The target is a YbjN domain-containing protein from Aureispira.

Target sequence: MIIKKISRYFQRIGIDYITDPDRQALSFDVKTPEGEWQCLVLVGNKTKDCTTKMHSGVGLYSTHPMKVPSTLRNQMAIFLMCLNSDRVFGNFELDPDSGDLHFKTYIDFENRSFSEKTVERNLLINISIMEQHLQKITTMINCA

Starting nanobody, numbered sequentially along the chain: EVQLVESGGGLVQAGGSLRLSCVASGIDDDEFFDAWYRQPPGNERDWVATILGTARFAADSVKGRFTVSRDNAKNTLYLQMNSLEPEDTATYYCWDLENDIWGQGTLVTVSS

Computed backbone of the complex, before any changes:
């Protein structure tokens, strides 16, 4: 349901996306003057907590194109925590096992109806914050 | 009230270039989802290009030839069209997603 509304919205604004029906997910490439990366839209929230599930929400994930090497992950995690402390909305995530680095924004539709404007604002914030930090993170990885 | 006015259309020879402008007035917000569409004679409107913040998206048929950009200080959306082909002949419209408003259109004619 929500994924179909998002795909129709993407079609209206001309975002070329790839569907992953197994995960109820959409992905698309983001190109900016600062660089390029992939954004993932995933219905539901990934949770490590076995007692809690979110059913009516959407996660937007901008994925850094380079994995963080294992020798840098502790230092990167501290840096990302500093970045997270500066913002009210959204957060960076680092998978300590794979080195995958994401910036996540989340929309909870449980207490409100679907809104294209809410999706638009979340996309803008998500893309802008990853763009702002993309080159710094890349430089850290390359100099490690 | 937001209004959109396109300009810059005209007659151009194949291989030539044009730059279209769309000026927004009565601004309510930042206009983050701005797009260009075109309507070839006798056909439906087709999406051309979108700008979201600084991210740019373009239809496959115009990739590498058309570039969308925005000047926030002037509240103006641009479409730079290079290497024009007769198939690019259409009325070009700008669209503001937030207000769901279209401009009046500007005609581009590309001759052989």
């Amino acid at each position: 349901m929500i994924i179909k509304k998002i795909s129709r919205y993407f079609q209206r604004i001309g975002i070329d996306y790839i569907t992953d029906p197994d995960r109820q997910a959409l992905s698309f490439d983001v190109k900016t003057p600062e660089g390029e990366w992939q954004c993932l839209v995933l219905v539901g929230n990934k949770t490590k907590d076995c007692t809690t599930k979110m059913h009516s929400g959407v996660g937007l994930y901008s994925t850094h194109p380079m994995k963080v090497p294992s020798t840098l992950r502790n230092q990167m995690a501290i840096f990302l925590m500093c970045l997270n402390s500066d913002r009210v909305f959204g957060n960076f995530e680092l998978d300590p096992d794979s080195g995958d680095l994401h910036f996540k924004t989340y929309i909870d539709f449980e207490n409100r109806s679907f809104s294209e404007k809410t999706v638009e604002r979340n996309l803008l914030i998500n893309i802008s914050i990853m763009e702002q930090h993309l080159q710094k993170i890349t430089t850290m990885i390359n100099c490690a | 009230e937001v209004q959109l006015v396109e300009s810059g259309g005209g007659l151009v020879q194949a291989g030539g270039s044009l730059r279209l402008s769309c000026v927004a007035s009565g601004i309510d917000d930042d206009e983050f989802f701005d797009a260009w569409y075109r309507q070839p004679p006798g056909n439906e409107r087709d999406w051309v290009a979108t700008i979201l913040g600084t991210a740019r998206f373009a239809a496959d048929s115009v990739k590498g030839r058309f570039t969308v950009s925005r000047d926030n200080a002037k509240n103006t959306l641009y479409l730079q069209m290079n290497s024009l082909e007769p198939e690019d002949t259409a009325t070009y419209y700008c669209w503001d997603l937030e207000n769901d408003i279209w401009g009046q259109g500007t005609l581009v004619t590309v001759s052989s």

All structures and substitution effects here are computed predictions, not measurements.

## Step 1: T54F and R56F

Problem: Is the T54F/R56F variant predicted to retain less affinity than the starting parent sequence?

Solution: Yes, it retains less in the model and has no reliable pose. In the parent's CDR2, T54 hydrogen-bonds to target E131, while R56 pairs backbone to backbone with target K31. Phenylalanine lacks threonine's hydroxyl, and the rings may crowd this edge. Neither is kept.

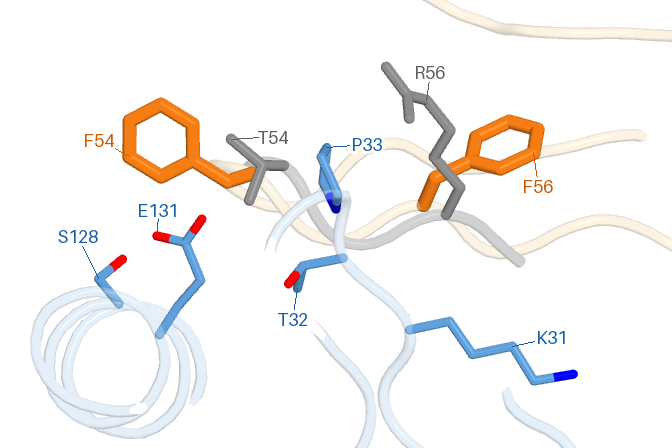
T54F and R56F near target K31 and E131, with old side chains gray, new ones orange and target residues blue. In every panel, a dashed line is a polar contact in that particular model; the text follows the consensus of the predictions, so the two can differ.

## Step 2: F33I, F57L and L97Y

Problem: Is predicted binding diminished by F33I, F57L and L97Y?

Solution: Yes, diminished, so the parent stays. Its F33 (CDR1) rests on target I13 and E120, F57 (CDR2) on target I15 and F28, and L97 (CDR3) on target Y9 and I13. All these packing sites change shape together, and the variant's placement is too uncertain to single out a cause.

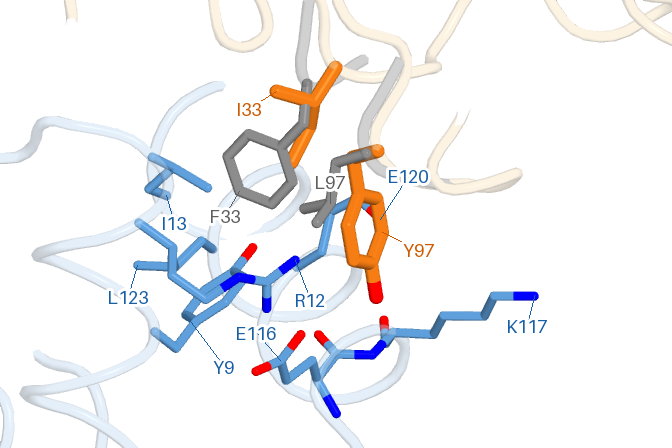
L97Y and F33I near target Y9, I13 and E120, with the variant laid onto the parent's pose.

## Step 3: F32I, F57R and E98D

Problem: True or false: the F32I/F57R/E98D variant is predicted to outperform the parent.

Solution: False, it would underperform, and it cannot be placed with confidence. Binder F32 loses the ring that lay on target L124, and arginine brings charge to the nonpolar patch at target I15 and F28. In CDR3, E98D preserves a negative charge that probably repels target E120. The parent is unchanged.

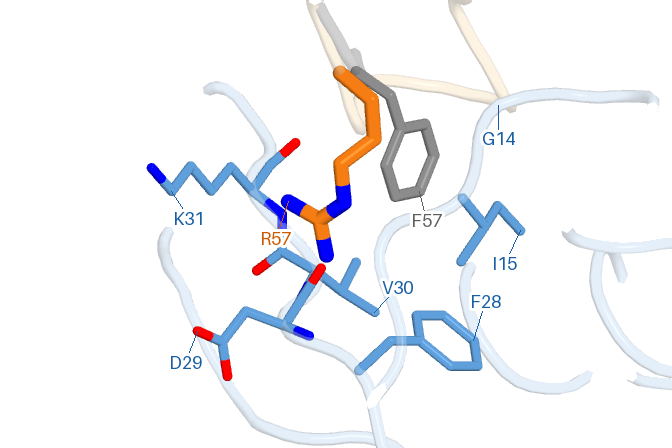
F57R near target I15 and F28, with the variant laid onto the parent's pose.

## Step 4: T54I, R56K and E98K

Problem: Do T54I, R56K and E98K leave less predicted affinity than the parent has?

Solution: Yes, less, and all are dropped. Isoleucine cannot replace threonine's hydrogen bond to target E131. R56K conserves charge, and E98K could in principle attract target E120, but no dependable pose shows whether it does.

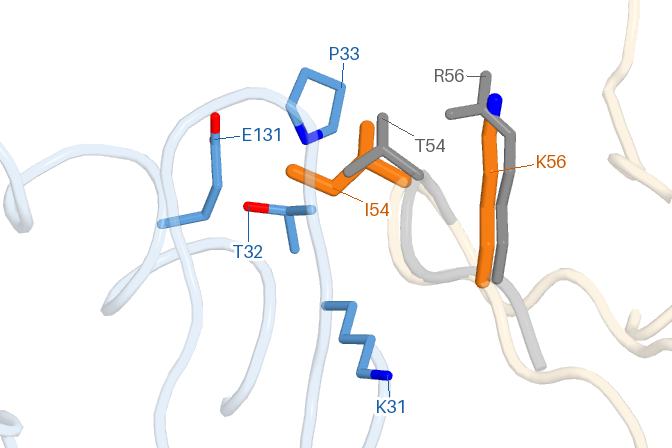
T54I and R56K beside target K31, T32, P33 and E131.

## Step 5: T54K and A55L

Problem: Is modelled binding diminished in the T54K/A55L variant?

Solution: Yes, it is diminished, and the docking is uncertain. Lysine might pair with target E131, but it is much longer than the threonine bonded there. Leucine likewise enlarges binder A55, which sits against target I127. Space may be limited here, and the parent stands.

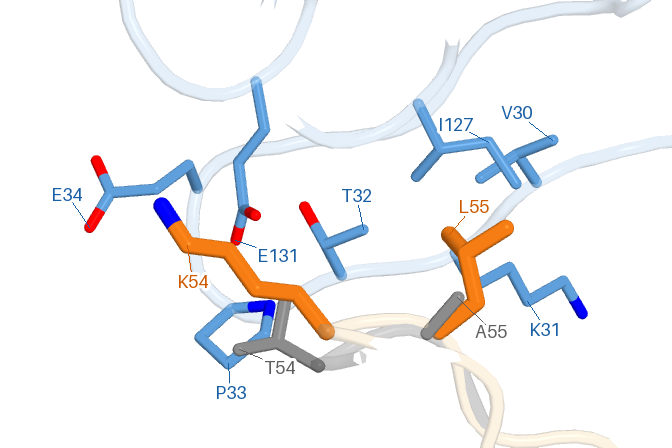
A55L and T54K near target V30, I127 and E131, with the variant laid onto the parent's pose.

## Step 6: T54S and E98Y

Problem: True or false: T54S with E98Y would bind better than the parent in the model.

Solution: True, it would outperform it, and it becomes the parent. Serine keeps the hydrogen bond to target E131. Tyrosine removes the negative charge beside target E120, packs on helical K117 and E120, and forms a backbone hydrogen bond with K117. Trading repulsion for packing plausibly helps, though the substitutions are not separated.

In the framework, W47 gains a hydrogen bond to the backbone of target I13, and K63 no longer sits near the like-charged target K31.

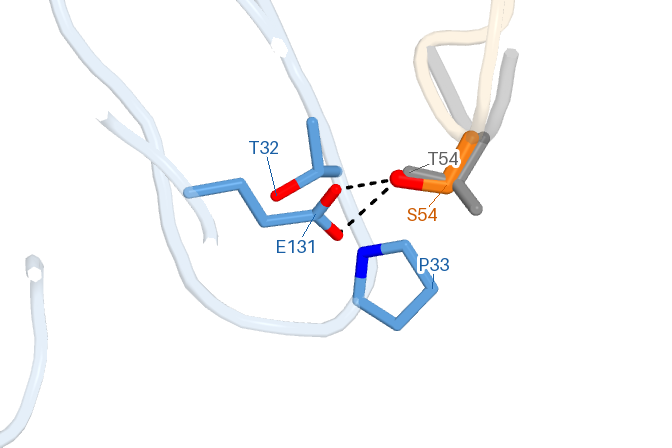
T54S beside target T32, P33 and E131.

## Step 7: D30S and S54P

Problem: Is the D30S/S54P variant expected to retain less affinity than the parent?

Solution: No, it is expected to hold more, and both substitutions carry forward. Proline gives up the hydrogen bond to target E131 but nestles against T32, I127, S128 and E131, suggesting that compact packing can replace that bond. In CDR1, D30 only grazes target L124, and serine there makes no lasting contact. Binder F33 also gains a backbone hydrogen bond with target E120, and binder R56 now leans on target P33.

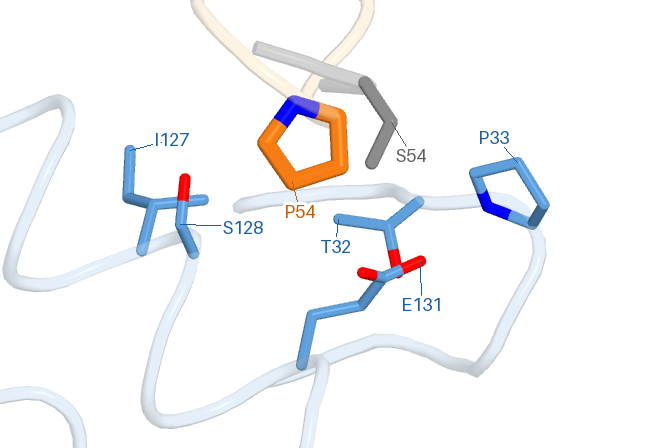
S54P among target T32, P33, I127, S128 and E131.

## Step 8: G53L, P54S and L97S

Problem: Is predicted binding diminished by G53L, P54S and L97S?

Solution: Yes, greatly diminished, with no trustworthy pose, so the parent stays. Binder G53 just brushes target L124 and S128, where leucine may find no room or may distort CDR2. The serines replace proline's packing and L97's contact with target Y9. Serine has already been tolerated at binder position 54, which casts suspicion on the other two without proving either responsible.

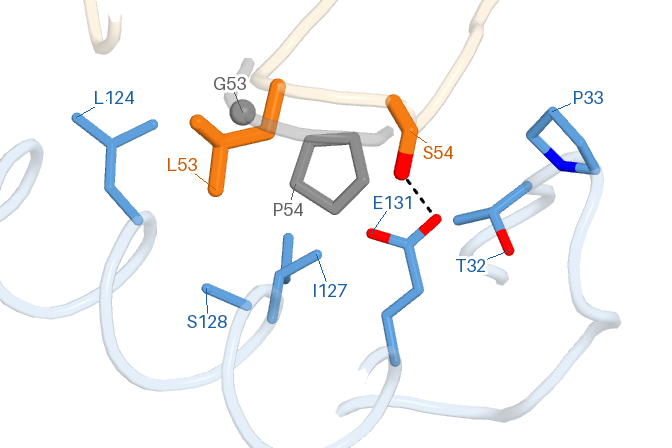
P54S and G53L near target L124, I127, S128 and E131.

## Step 9: L52T, P54R and L97W

Problem: True or false: the L52T/P54R/L97W variant would outperform the parent in predicted binding.

Solution: False, it would fall far short, and it is discarded without a settled pose. In CDR2, L52 covers target L123, L124 and I127, a hydrophobic helical patch that the smaller, polar threonine probably fills poorly. Arginine and tryptophan meanwhile add bulk at proline's site and beside target Y9.

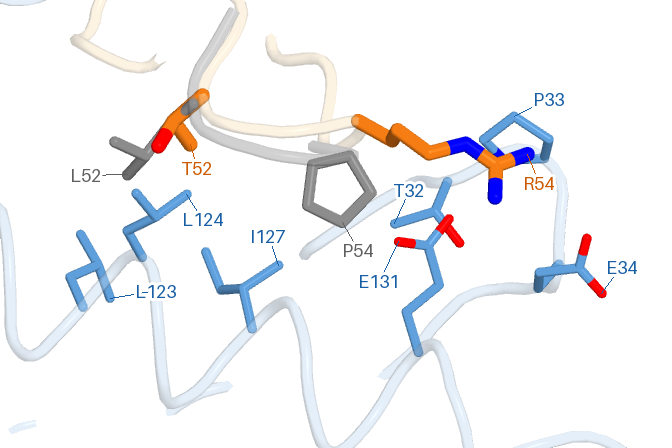
P54R and L52T near target L123, L124, I127 and E131.

## Step 10: D29V, F33I and L97S

Problem: Do D29V, F33I and L97S leave less computed affinity than the parent has?

Solution: No, the variant holds more in the model and becomes the parent. Binder I33 keeps phenylalanine's contacts with target I13 and E120 and also reaches L124. S97 exchanges packing on target Y9 for a hydrogen bond to E120, a natural partner for a hydroxyl. Binder D29 has already lost its initial salt bridge to target R121, and valine makes no steady contact either.

Binder T50 and Y98 gain packing on target I13 and E120 respectively, while binder A55 loosens from target I127. F33I and L97S each appeared in a losing combination earlier, so their company evidently matters.

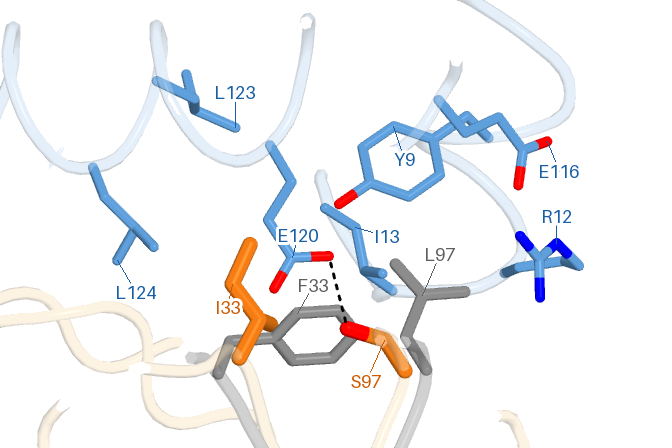
F33I and L97S near target Y9, I13, E120 and L124.

## Step 11: E31Y, A55L and F57L

Problem: Is modelled binding diminished in the E31Y/A55L/F57L variant?

Solution: Yes, diminished, and the parent stays. Binder position 31 only skims target L124 with either side chain. L55 presses on target V30, which alanine scarcely reaches, and L57 trades target F28 for G14 while keeping I15. Binder W47 gains packing on target I13, but binder R56 loses its backbone bond to target K31. Leucine at 55 may nudge CDR2 away from that strand, although the contacts do not settle the cause.

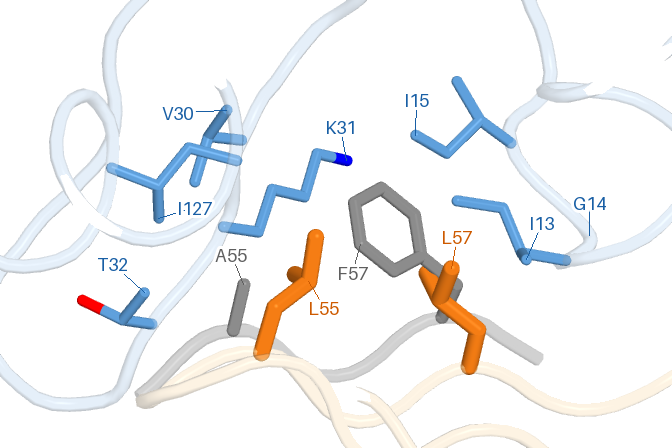
F57L and A55L near target G14, I15, V30 and K31.

## Step 12: D34L, P54S and F57L

Problem: True or false: the D34L/P54S/F57L variant is predicted to bind better than the parent.

Solution: True, it would outperform it, and all three carry forward. S54 restores the hydrogen bond to target E131, and L57 holds target I15 without F28. Binder position 34 has no stable target contact before or after, so any effect is probably indirect. Binder W47 gains packing on target I13, and Y98 a backbone hydrogen bond with target E120.

Binder R56 again loses its bond to target K31. Neither that loss nor F57L is therefore enough to explain step 11.

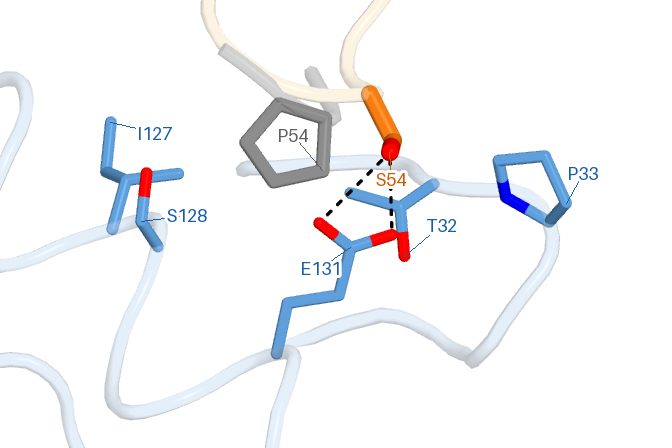
P54S beside target T32, P33, I127 and E131.

## Step 13: A55V

Problem: Is the A55V variant predicted to retain less affinity than the parent?

Solution: No, it is predicted to hold more and becomes the parent. Here the gain belongs to a single substitution. Alanine lightly touches target V30, K31 and T32, and valine extends that faint contact to I127. So small a contact change explains little, but valine may fill a shallow space that leucine would overfill.

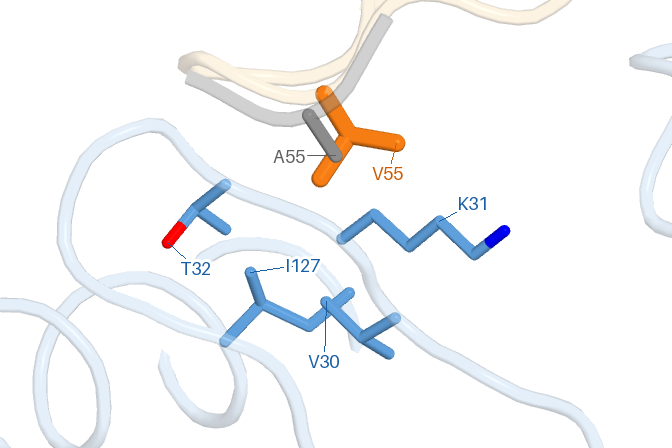
A55V near target V30, K31, T32 and I127.

## Step 14: I33K, L52I and S97M

Problem: Is predicted binding diminished by I33K, L52I and S97M?

Solution: Yes, sharply diminished, with no credible pose, and the parent is retained. Lysine might attract target E120, but it also puts charge where isoleucine packs on I13 and L124. L52I alters the branching against target L123, L124 and I127, and methionine cannot reproduce serine's hydrogen bond to E120. Any of these could contribute.

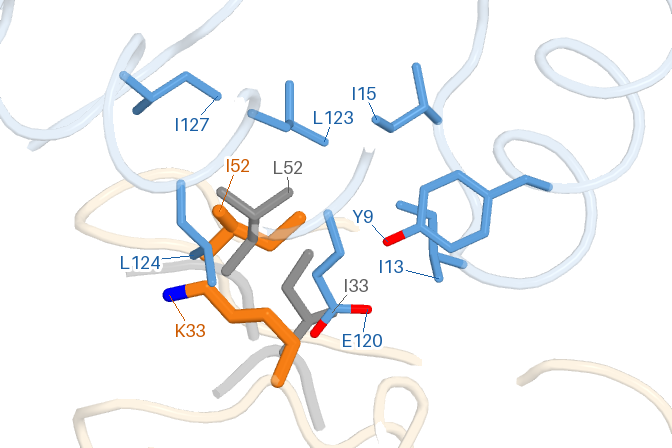
I33K and L52I near target I13, E120, L124 and I127, with the variant laid onto the parent's pose.

## Step 15: S97R and Y98T

Problem: True or false: the S97R/Y98T variant would outperform the parent in modelled binding.

Solution: False, it would underperform badly, and its position on the target is unresolved. Arginine complements target E120 in charge but may be too long for the site where serine hydrogen-bonds. Threonine removes the ring that lies on target K117 and E120. Neither is kept.

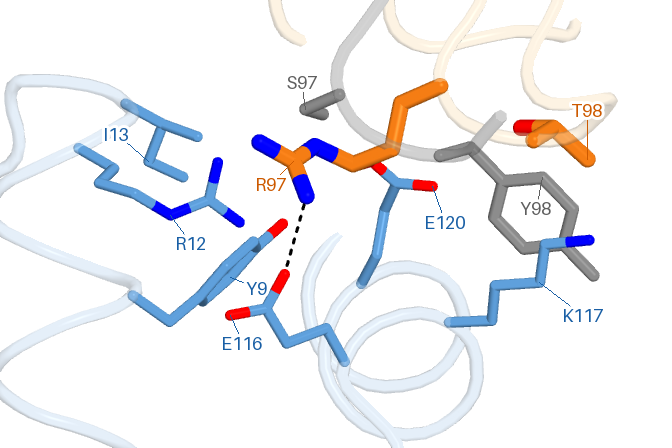
S97R and Y98T near target K117 and E120.

## What the predictions favor

The best design comes from step 13 and carries D29V, D30S, F33I, D34L, T54S, A55V, F57L, L97S and E98Y. It has a confidently modelled interface and is predicted to bind far better than the start.

Final sequence: EVQLVESGGGLVQAGGSLRLSCVASGIDVSEFILAWYRQPPGNERDWVATILGSVRLAADSVKGRFTVSRDNAKNTLYLQMNSLEPEDTATYYCWDSYNDIWGQGTLVTVSS

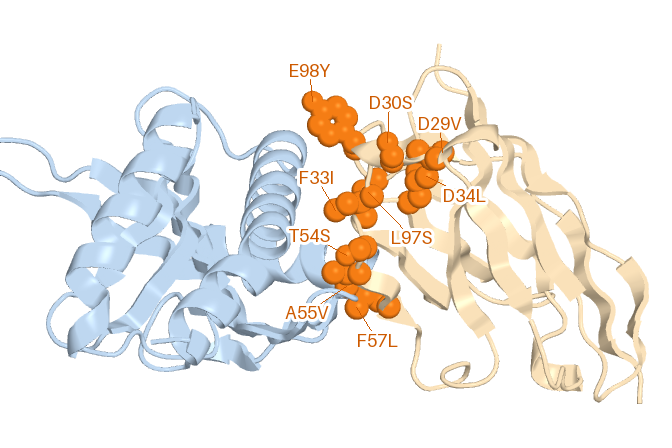
The final complex, with the target pale blue, the binder pale orange and side chains that differ from the start as orange spheres.

The predictions favor hydrophobic coverage of target I13, I15, L123, L124 and I127, supplied by binder I33, L52 and L57. Binder Y37, W47, T50 and W95, never varied, hold target R12 through G14 by packing and hydrogen bonds to its backbone.

Around target E120, they favor neutral partners: a small hydroxyl at binder position 97 and an aromatic ring at 98, though binder D96 remains as a nearby like charge. In CDR2, they favor compact residues, with serine or proline at 54 facing target E131 and valine at 55.

They disfavor bulk at binder positions 53 and 54, leucine at 55, replacing L52, and charge at 33 or 57. Long positive side chains near the target's glutamates appear only in losing variants. These cautions are inferences from combined substitutions, since only A55V is tested alone.